# Designing a minibinder for citrate lyase subunit gamma

The target is citrate lyase subunit gamma (acyl carrier protein) from Bacillota.

Target sequence: MEIKKKATAGTLESSDIFVQVEPNDNGIEINLTSIVYNQFGEDIERTVREVLSEFDVKRVKIQLKDRGAVECAIRARIETALRRAEGME

Starting binder sequence: SLAARKARWAKQFRQLLKARYPEFVDEFDAYVASGDAAKGQALRDKLAPKMLPGELAGFDYNLRVMQQ

Computed backbone of the complex, before any changes:
């Protein structure tokens, strides 16, 4: 999957995660902010990398602002953002 | 594996239900055990007016994966 444009998914609401993706020529850049970063930051980042691998994304800048989302919500928001960014132009 | 991921995600969501929506735990367990899409949709319809957006997005992801 190629990231062709900026896209977002999710919200900044409690129990959600806000995801922004955009093209990046320098490979994968992950910027994570989480209200539970000290406890789960590594787990969340691993989840991000798993989803990127599942969609064969090799070049992306992804920014995530987590407000305590469960893992399946995190996966859902990343997938939606990636699919929105795959749009043709 | 797909089976291991389904089990992990169902367990995580069940913990959310037990903590915040305990009246739906039994119905969720019945859905997971059966794999019945109609049971999943019926539960989704009951949860949608009660859940936060991120929680519902996680539930919808779980429904889709469970139907694979």
């Amino acid at each position: 999957m190629e990231i062709k444009k900026k896209a977002t998914a999710g919200t900044l609401e409690s129990s959600d995660i806000f995801v922004q993706v955009e093209p990046n020529d320098n490979g994968i850049e992950i910027n994570l902010t989480s209200i539970v970063y000290n406890q789960f930051g590594e787990d969340i980042e691993r989840t991000v990398r798993e989803v990127l691998s599942e969609f064969d994304v090799k070049r992306v800048k992804i920014q995530l602002k987590d407000r305590g989302a469960v893992e399946c919500a995190i996966r859902a928001r990343i997938e939606t953002a990636l699919r929105r960014a795959e749009g043709m132009e | 594996s797909l089976a291991a991921r389904k089990a992990r995600w169902a367990k995580q969501f069940r913990q959310l239900l037990k903590a915040r929506y305990p009246e739906f735990v039994d119905e969720f367990d019945a859905y997971v055990a059966s794999g019945d899409a109609a049971k999943g949709q019926a539960l989704r319809d009951k949860l949608a007016p009660k859940m936060l957006p991120g929680e519902l997005a996680g539930f919808d992801y779980n429904l889709r994966v469970m139907q694979q």

All structures and changes in binding described here are computed predictions, not measurements.

## Helices 1 and 4 around the target's Cys72

Does F13M, in helix 1 where the binder's Phe13 grazes the target's Cys72, enhance predicted affinity over the starting design? Yes, greatly, and this candidate becomes the baseline, the design that further substitutions are made on and compared with. Met13 has no steady target contact, and the binder's Gln12, Pro53 and Glu55 lose some packing, so the contacts do not explain the gain.

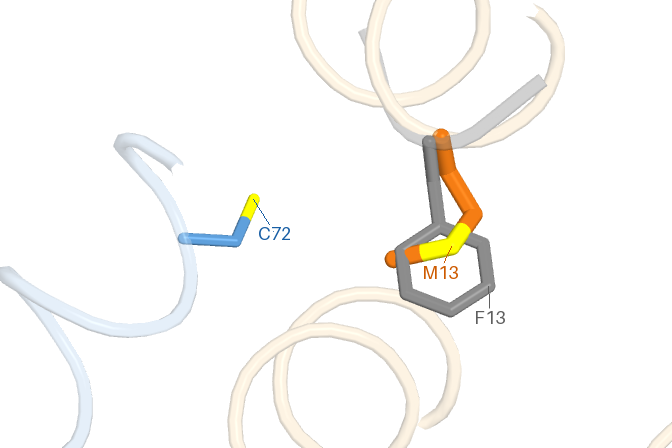
F13M beside the target's Cys72, with the old side chain gray, the new one orange and target residues blue. These views use one predicted model apiece and draw its polar contacts as dashes; the text follows the consensus of the predictions, so the two can differ.

The binder's Tyr61, in helix 4, rests against the target's Cys72, Arg75 and Ala76. Does Y61M bring a gain, a loss or no change? A large predicted loss. Met61 keeps only Ala76, the binder shifts, and its Arg8 and Trp9 lose their bonds to the target's Glu71. The broad aromatic ring probably helps seat the whole binder.

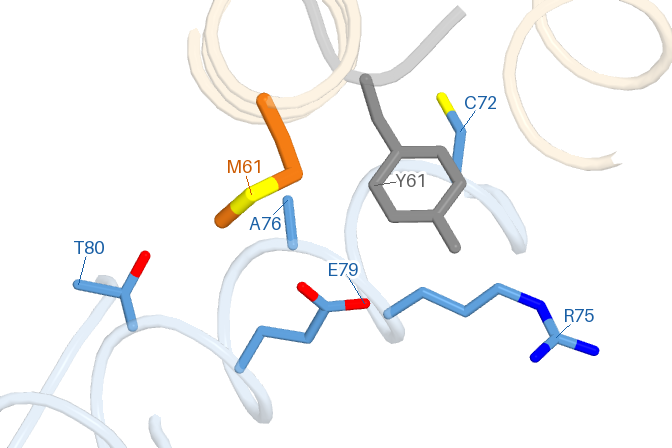
Y61M with the target's Cys72, Arg75, Ala76, Glu79 and Thr80.

Should we worry about N62K, where the binder's Asn62 only brushes the target's Cys72? Yes, binding is predicted to worsen sharply, and no reliable binding arrangement emerges. A long, positively charged side chain may be hard to accommodate beside this cysteine.

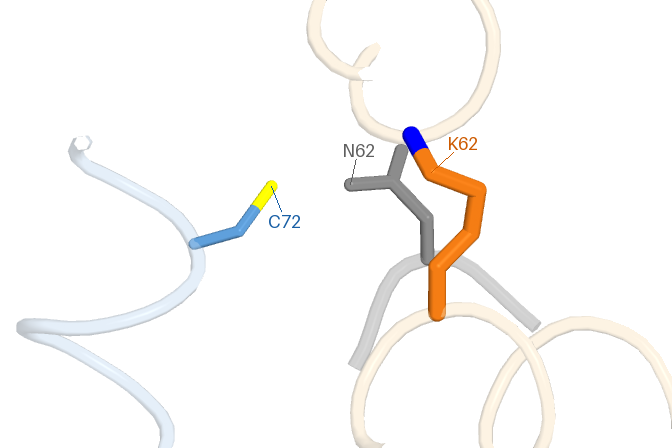
N62K next to the target's Cys72.

## Contacts with the target's loops and Arg77

The binder's Arg8 forms a salt bridge with the target's Glu71, close to the like-charged Arg75. Binder Leu16 grazes target Val70, and binder Gly54 lightly meets target Ser15, Asp16, Ala73 and Arg77. Does R8D/L16Y/G54L improve binding, or is it a liability? It is a severe predicted liability, and the binder cannot be placed with confidence. Charge reversal beside Glu71 and crowding where glycine sat are plausible causes, but this candidate cannot separate its three substitutions.

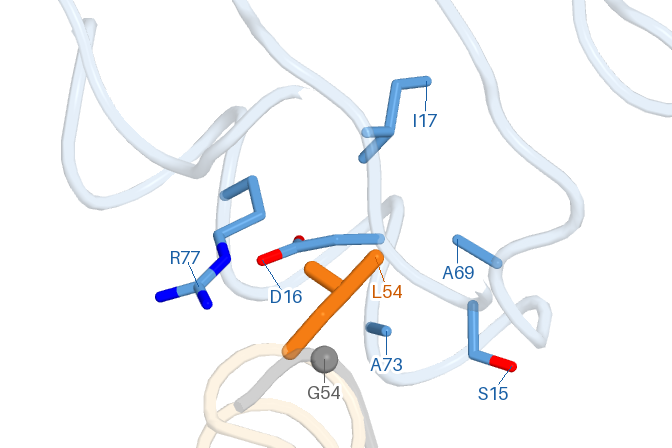
G54L laid onto the earlier design's pose, among the target's Ser15, Asp16, Ala73 and Arg77.

Is E55M, in helix 4 where the binder's Glu55 skims the target's Ser15, better, worse or a tie? Far worse in predicted binding, with no dependable model of the complex. So light a contact hardly explains this, though the negative charge may matter.

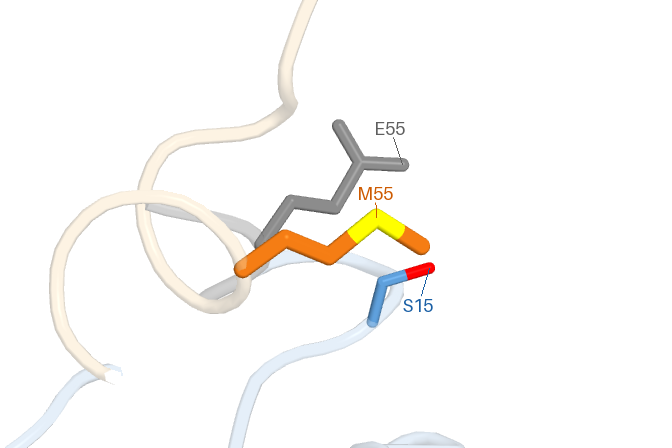
E55M beside the target's Ser15.

The binder's Ala57 just reaches the target's Ala76 and Arg77. Is A57V worth pursuing? Not for binding, which is predicted to stay about the same, so alanine remains. Val57 settles against the target's Ala73 and Arg77, suggesting room for a little more bulk but no reward for it.

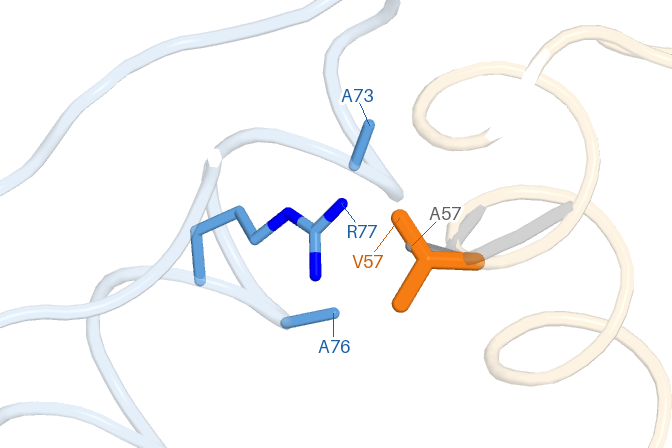
A57V with the target's Ala73, Ala76 and Arg77.

Does A57Q, replacing that same lightly engaged alanine, enhance affinity over the baseline? No, predicted affinity is greatly diminished, and the binder's position becomes uncertain. Since valine is tolerated, glutamine's length or polarity is the likely trouble.

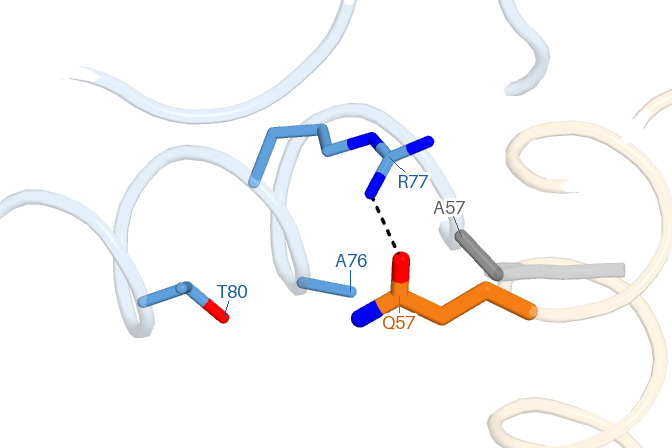
A57Q with the target's Ala76, Arg77 and Thr80.

## The target's Glu71, Val70 and Ser15

In helix 1, the binder's Gln12 hydrogen-bonds to the target's Glu71. Is Q12H a gain, a loss or no change? A large loss in predicted binding, with no trustworthy pose. A rigid histidine ring may be unable to put a hydrogen-bond donor where flexible glutamine does.

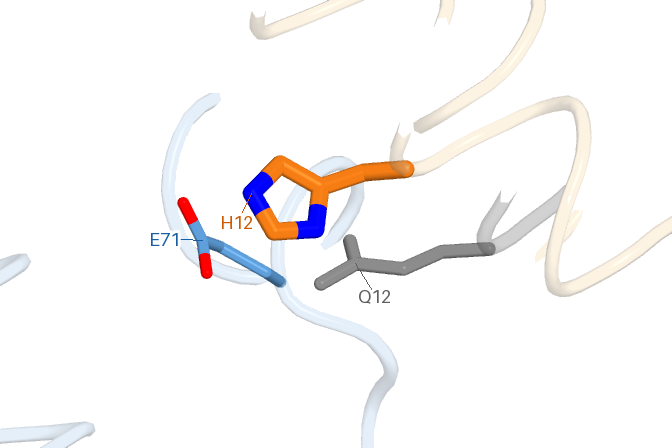
Q12H beside the target's Glu71.

The binder's Trp9 hydrogen-bonds to the target's Glu71 and lies against its Cys72 and Arg75. Binder Glu27, in helix 2, has no steady target contact, while binder Gly54 skims target Ser15, Asp16, Ala73 and Arg77. Is there reason to fear that W9L/E27Q/G54D wrecks binding? Yes, it is predicted to be much weaker, with no clear docking position. Losing the aromatic ring or putting an acid near the target's Asp16 could be responsible, but neither is tested alone.

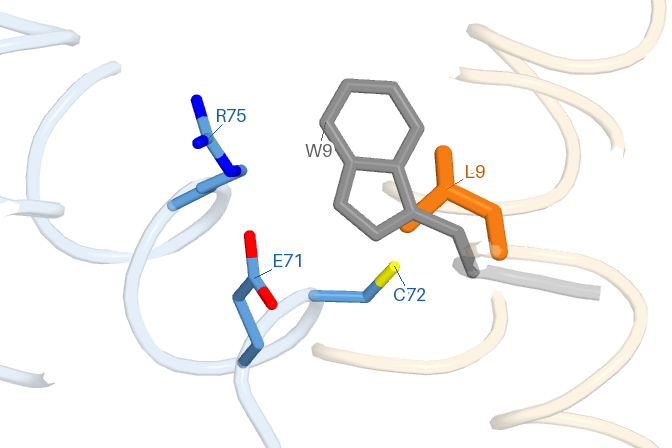
W9L laid onto the earlier design's pose, with the target's Glu71, Cys72 and Arg75.

Does L16Y alone, at the binder leucine that grazes the target's Val70, help binding or hinder it? It is predicted to hinder it badly. Tyr16 presses against Val70, but binder Trp9 loses its hydrogen bond to target Glu71, and binder Arg5 its salt bridge to target Glu54. The larger ring seems to disturb helix 1, and may also have contributed to the R8D/L16Y/G54L result.

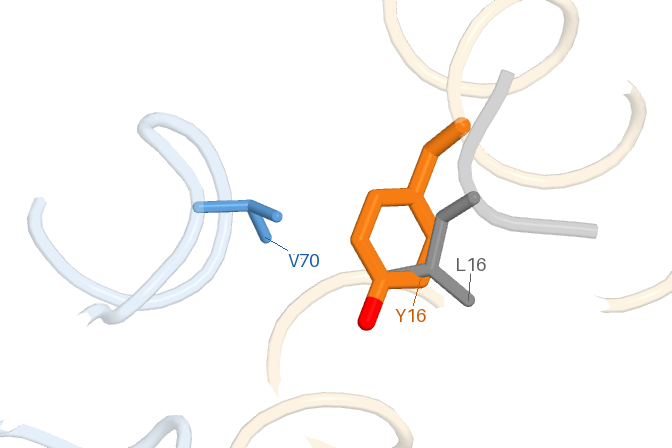
L16Y next to the target's Val70.

E55Q removes the charge from the binder glutamate that brushes the target's Ser15. Would you call it better, worse or a tie? Predicted binding is much worse, and the pose is unresolved. Glutamine keeps nearly the same shape yet suffers as methionine does, which points to a role for the charge.

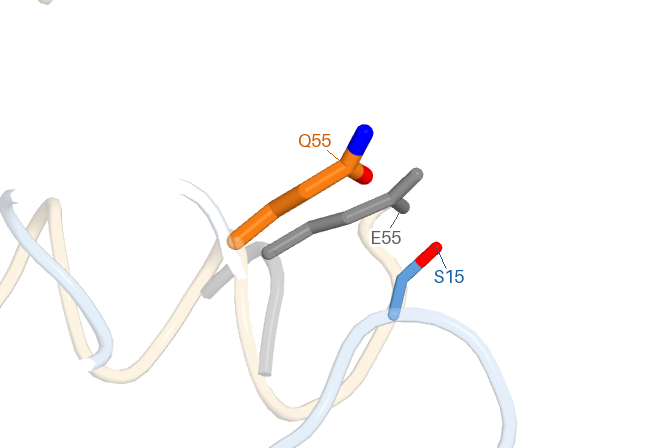
E55Q beside the target's Ser15.

The binder's Arg5 pairs with the target's Glu54 while sitting near its like-charged Arg75. Binder Glu55 lightly touches target Ser15, as binder Ala57 does target Ala76 and Arg77. Is R5H/E55D/A57L worth taking further? No, it is expected to bind far worse, and gives no credible complex. A lost salt bridge, a shorter acid or an oversized leucine might each contribute.

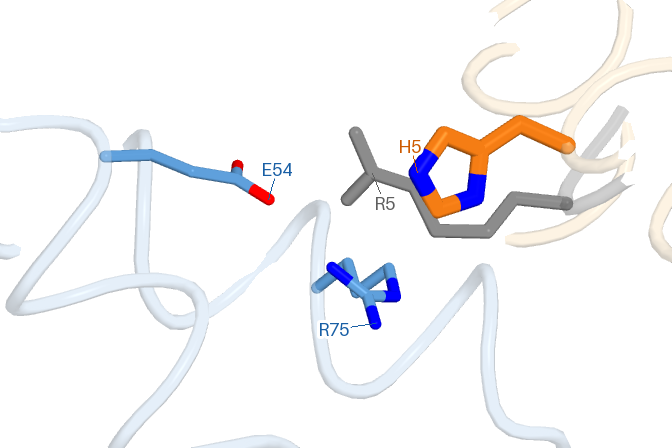
R5H laid onto the earlier design's pose, with the target's Glu54 and Arg75.

## The target's helix from Glu71 to Arg75

Does N62H, at the binder asparagine that just reaches the target's Cys72, enhance affinity over the baseline? Yes, predicted affinity rises, and N62H joins F13M in the baseline. His62 still only grazes Cys72, while binder Glu55 regains its packing against target Ser15. A flat, largely neutral ring may suit this spot better than charged lysine does.

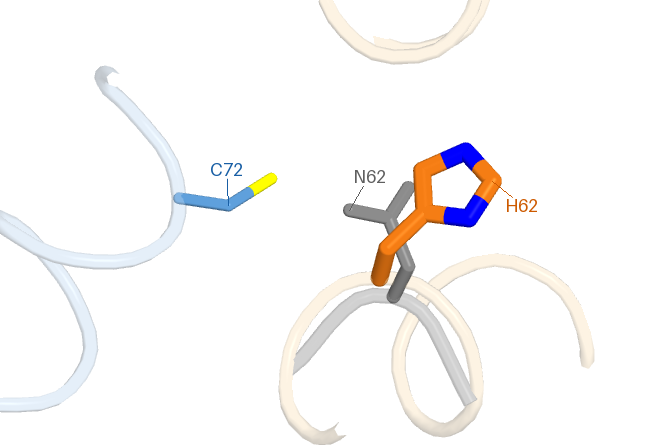
N62H next to the target's Cys72.

In this baseline, the binder's Gln12 makes only light contact with the target's Glu71. Does Q12N mean a gain, a loss or no change? A predicted loss, even though Asn12 packs against the target's Val70 and hydrogen-bonds to the Glu71 backbone. Taken with Q12H, this suggests that glutamine's reach and flexibility matter.

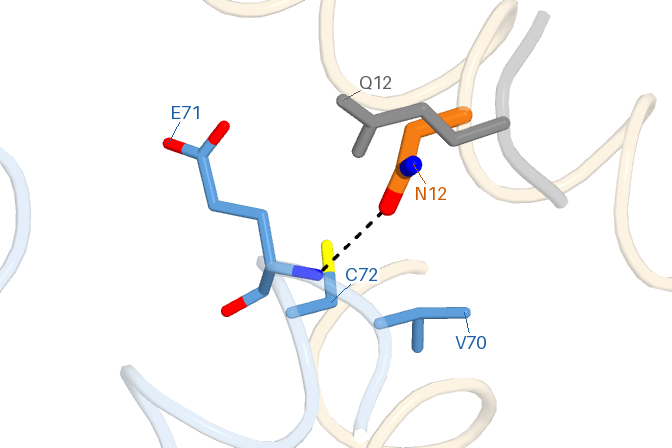
Q12N with the target's Val70, Glu71 and Cys72.

Binder Arg5 still bridges to target Glu54 near Arg75. Binder Trp9 hydrogen-bonds to target Glu71 and covers Glu71, Cys72 and Arg75, and binder His62 brushes Cys72. Should R5V/W9F/H62F worry us? No, it is predicted to enhance binding, and all three substitutions enter the baseline. Phe9 covers the same residues without the hydrogen bond, Phe62 still only brushes Cys72, and Val5 has no steady target contact. Relief of repulsion from Arg75 may offset the lost salt bridge, but no single substitution can be credited.

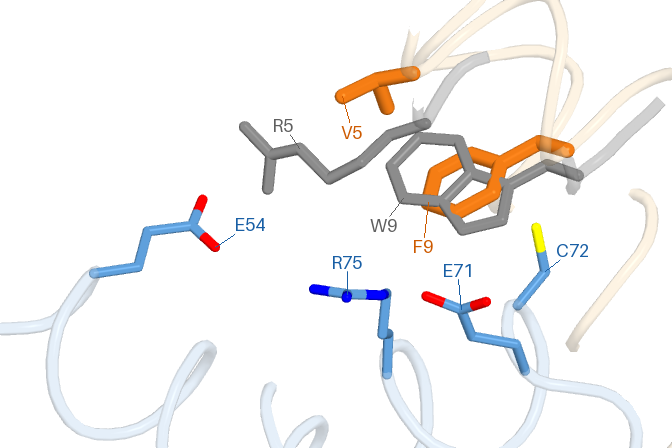
W9F and R5V with the target's Glu54, Glu71, Cys72 and Arg75.

## The binder's loop and the start of helix 4

The binder's loop residue Leu52 rests on the target's Ser14. Binder Glu55 lies against target Ser15, and binder Gly58 skims target Cys72 and Ala73. Is L52A/E55D/G58A an improvement or a liability? A predicted liability, so the baseline stands. Binder Asp55 and Arg20 hydrogen-bond to Ser15 and Ala58 fits against Cys72 and Ala73, but Ala52 leaves Ser14 and merely grazes Ser15. Lost leucine packing, the shorter acid or crowding at position 58 may outweigh the new contacts.

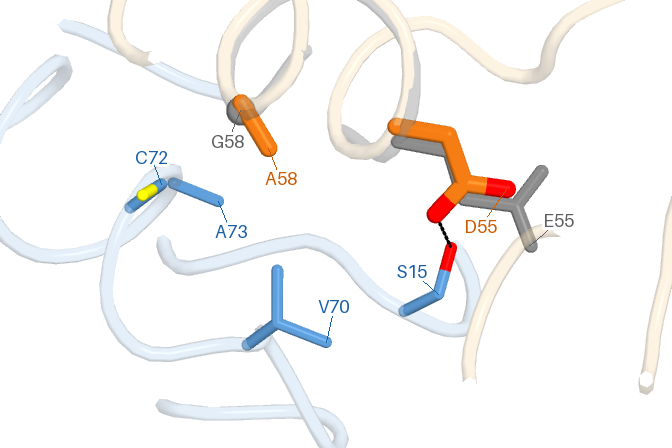
G58A and E55D with the target's Ser15, Val70, Cys72 and Ala73.

## The interface as a whole

The best design carries R5V/W9F/F13M/N62F and is predicted to bind far better than the start, with a confidently modelled interface.

Final binder sequence: SLAAVKARFAKQMRQLLKARYPEFVDEFDAYVASGDAAKGQALRDKLAPKMLPGELAGFDYFLRVMQQ

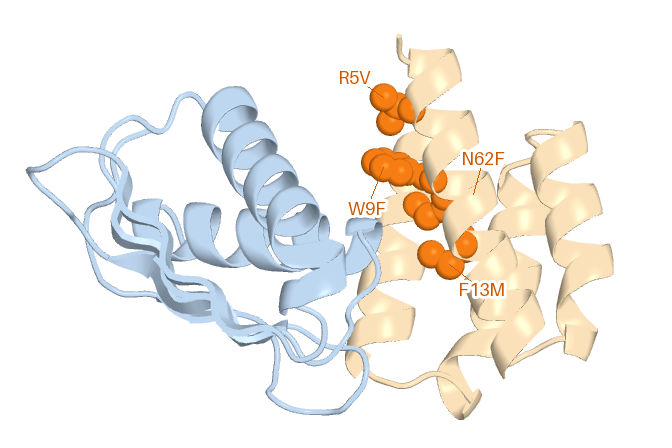
The final complex, with the target pale blue, the binder pale orange and side chains that differ from the start as orange spheres.

The predictions favor aromatic rings against the target's helix: binder Phe9 over Glu71, Cys72 and Arg75, and binder Tyr61 over Cys72, Arg75 and Ala76. Long polar side chains meet the target's acids, with the binder's Arg8 and Gln12 engaging Glu71 and its Arg64 pairing with Glu79. Along the target's loops, the binder's Leu16, Leu52 and negatively charged Glu55 rest on Val70, Ser14 and Ser15 respectively. The backbone of binder Pro53 adds a hydrogen bond to target Arg77.

Elsewhere on the binder, the predictions favor methionine at 13, a small nonpolar residue at 57 and a ring at 62. They disfavor lysine at 62, tyrosine at 16, glutamine at 57, histidine or asparagine at 12, and removing the ring at 61 or the charge at 55. Keeping Gly54 and Gly58 is the cautious choice, though they are changed only in combinations. Positions with little direct contact deserve care too, since several of the largest predicted effects arise there.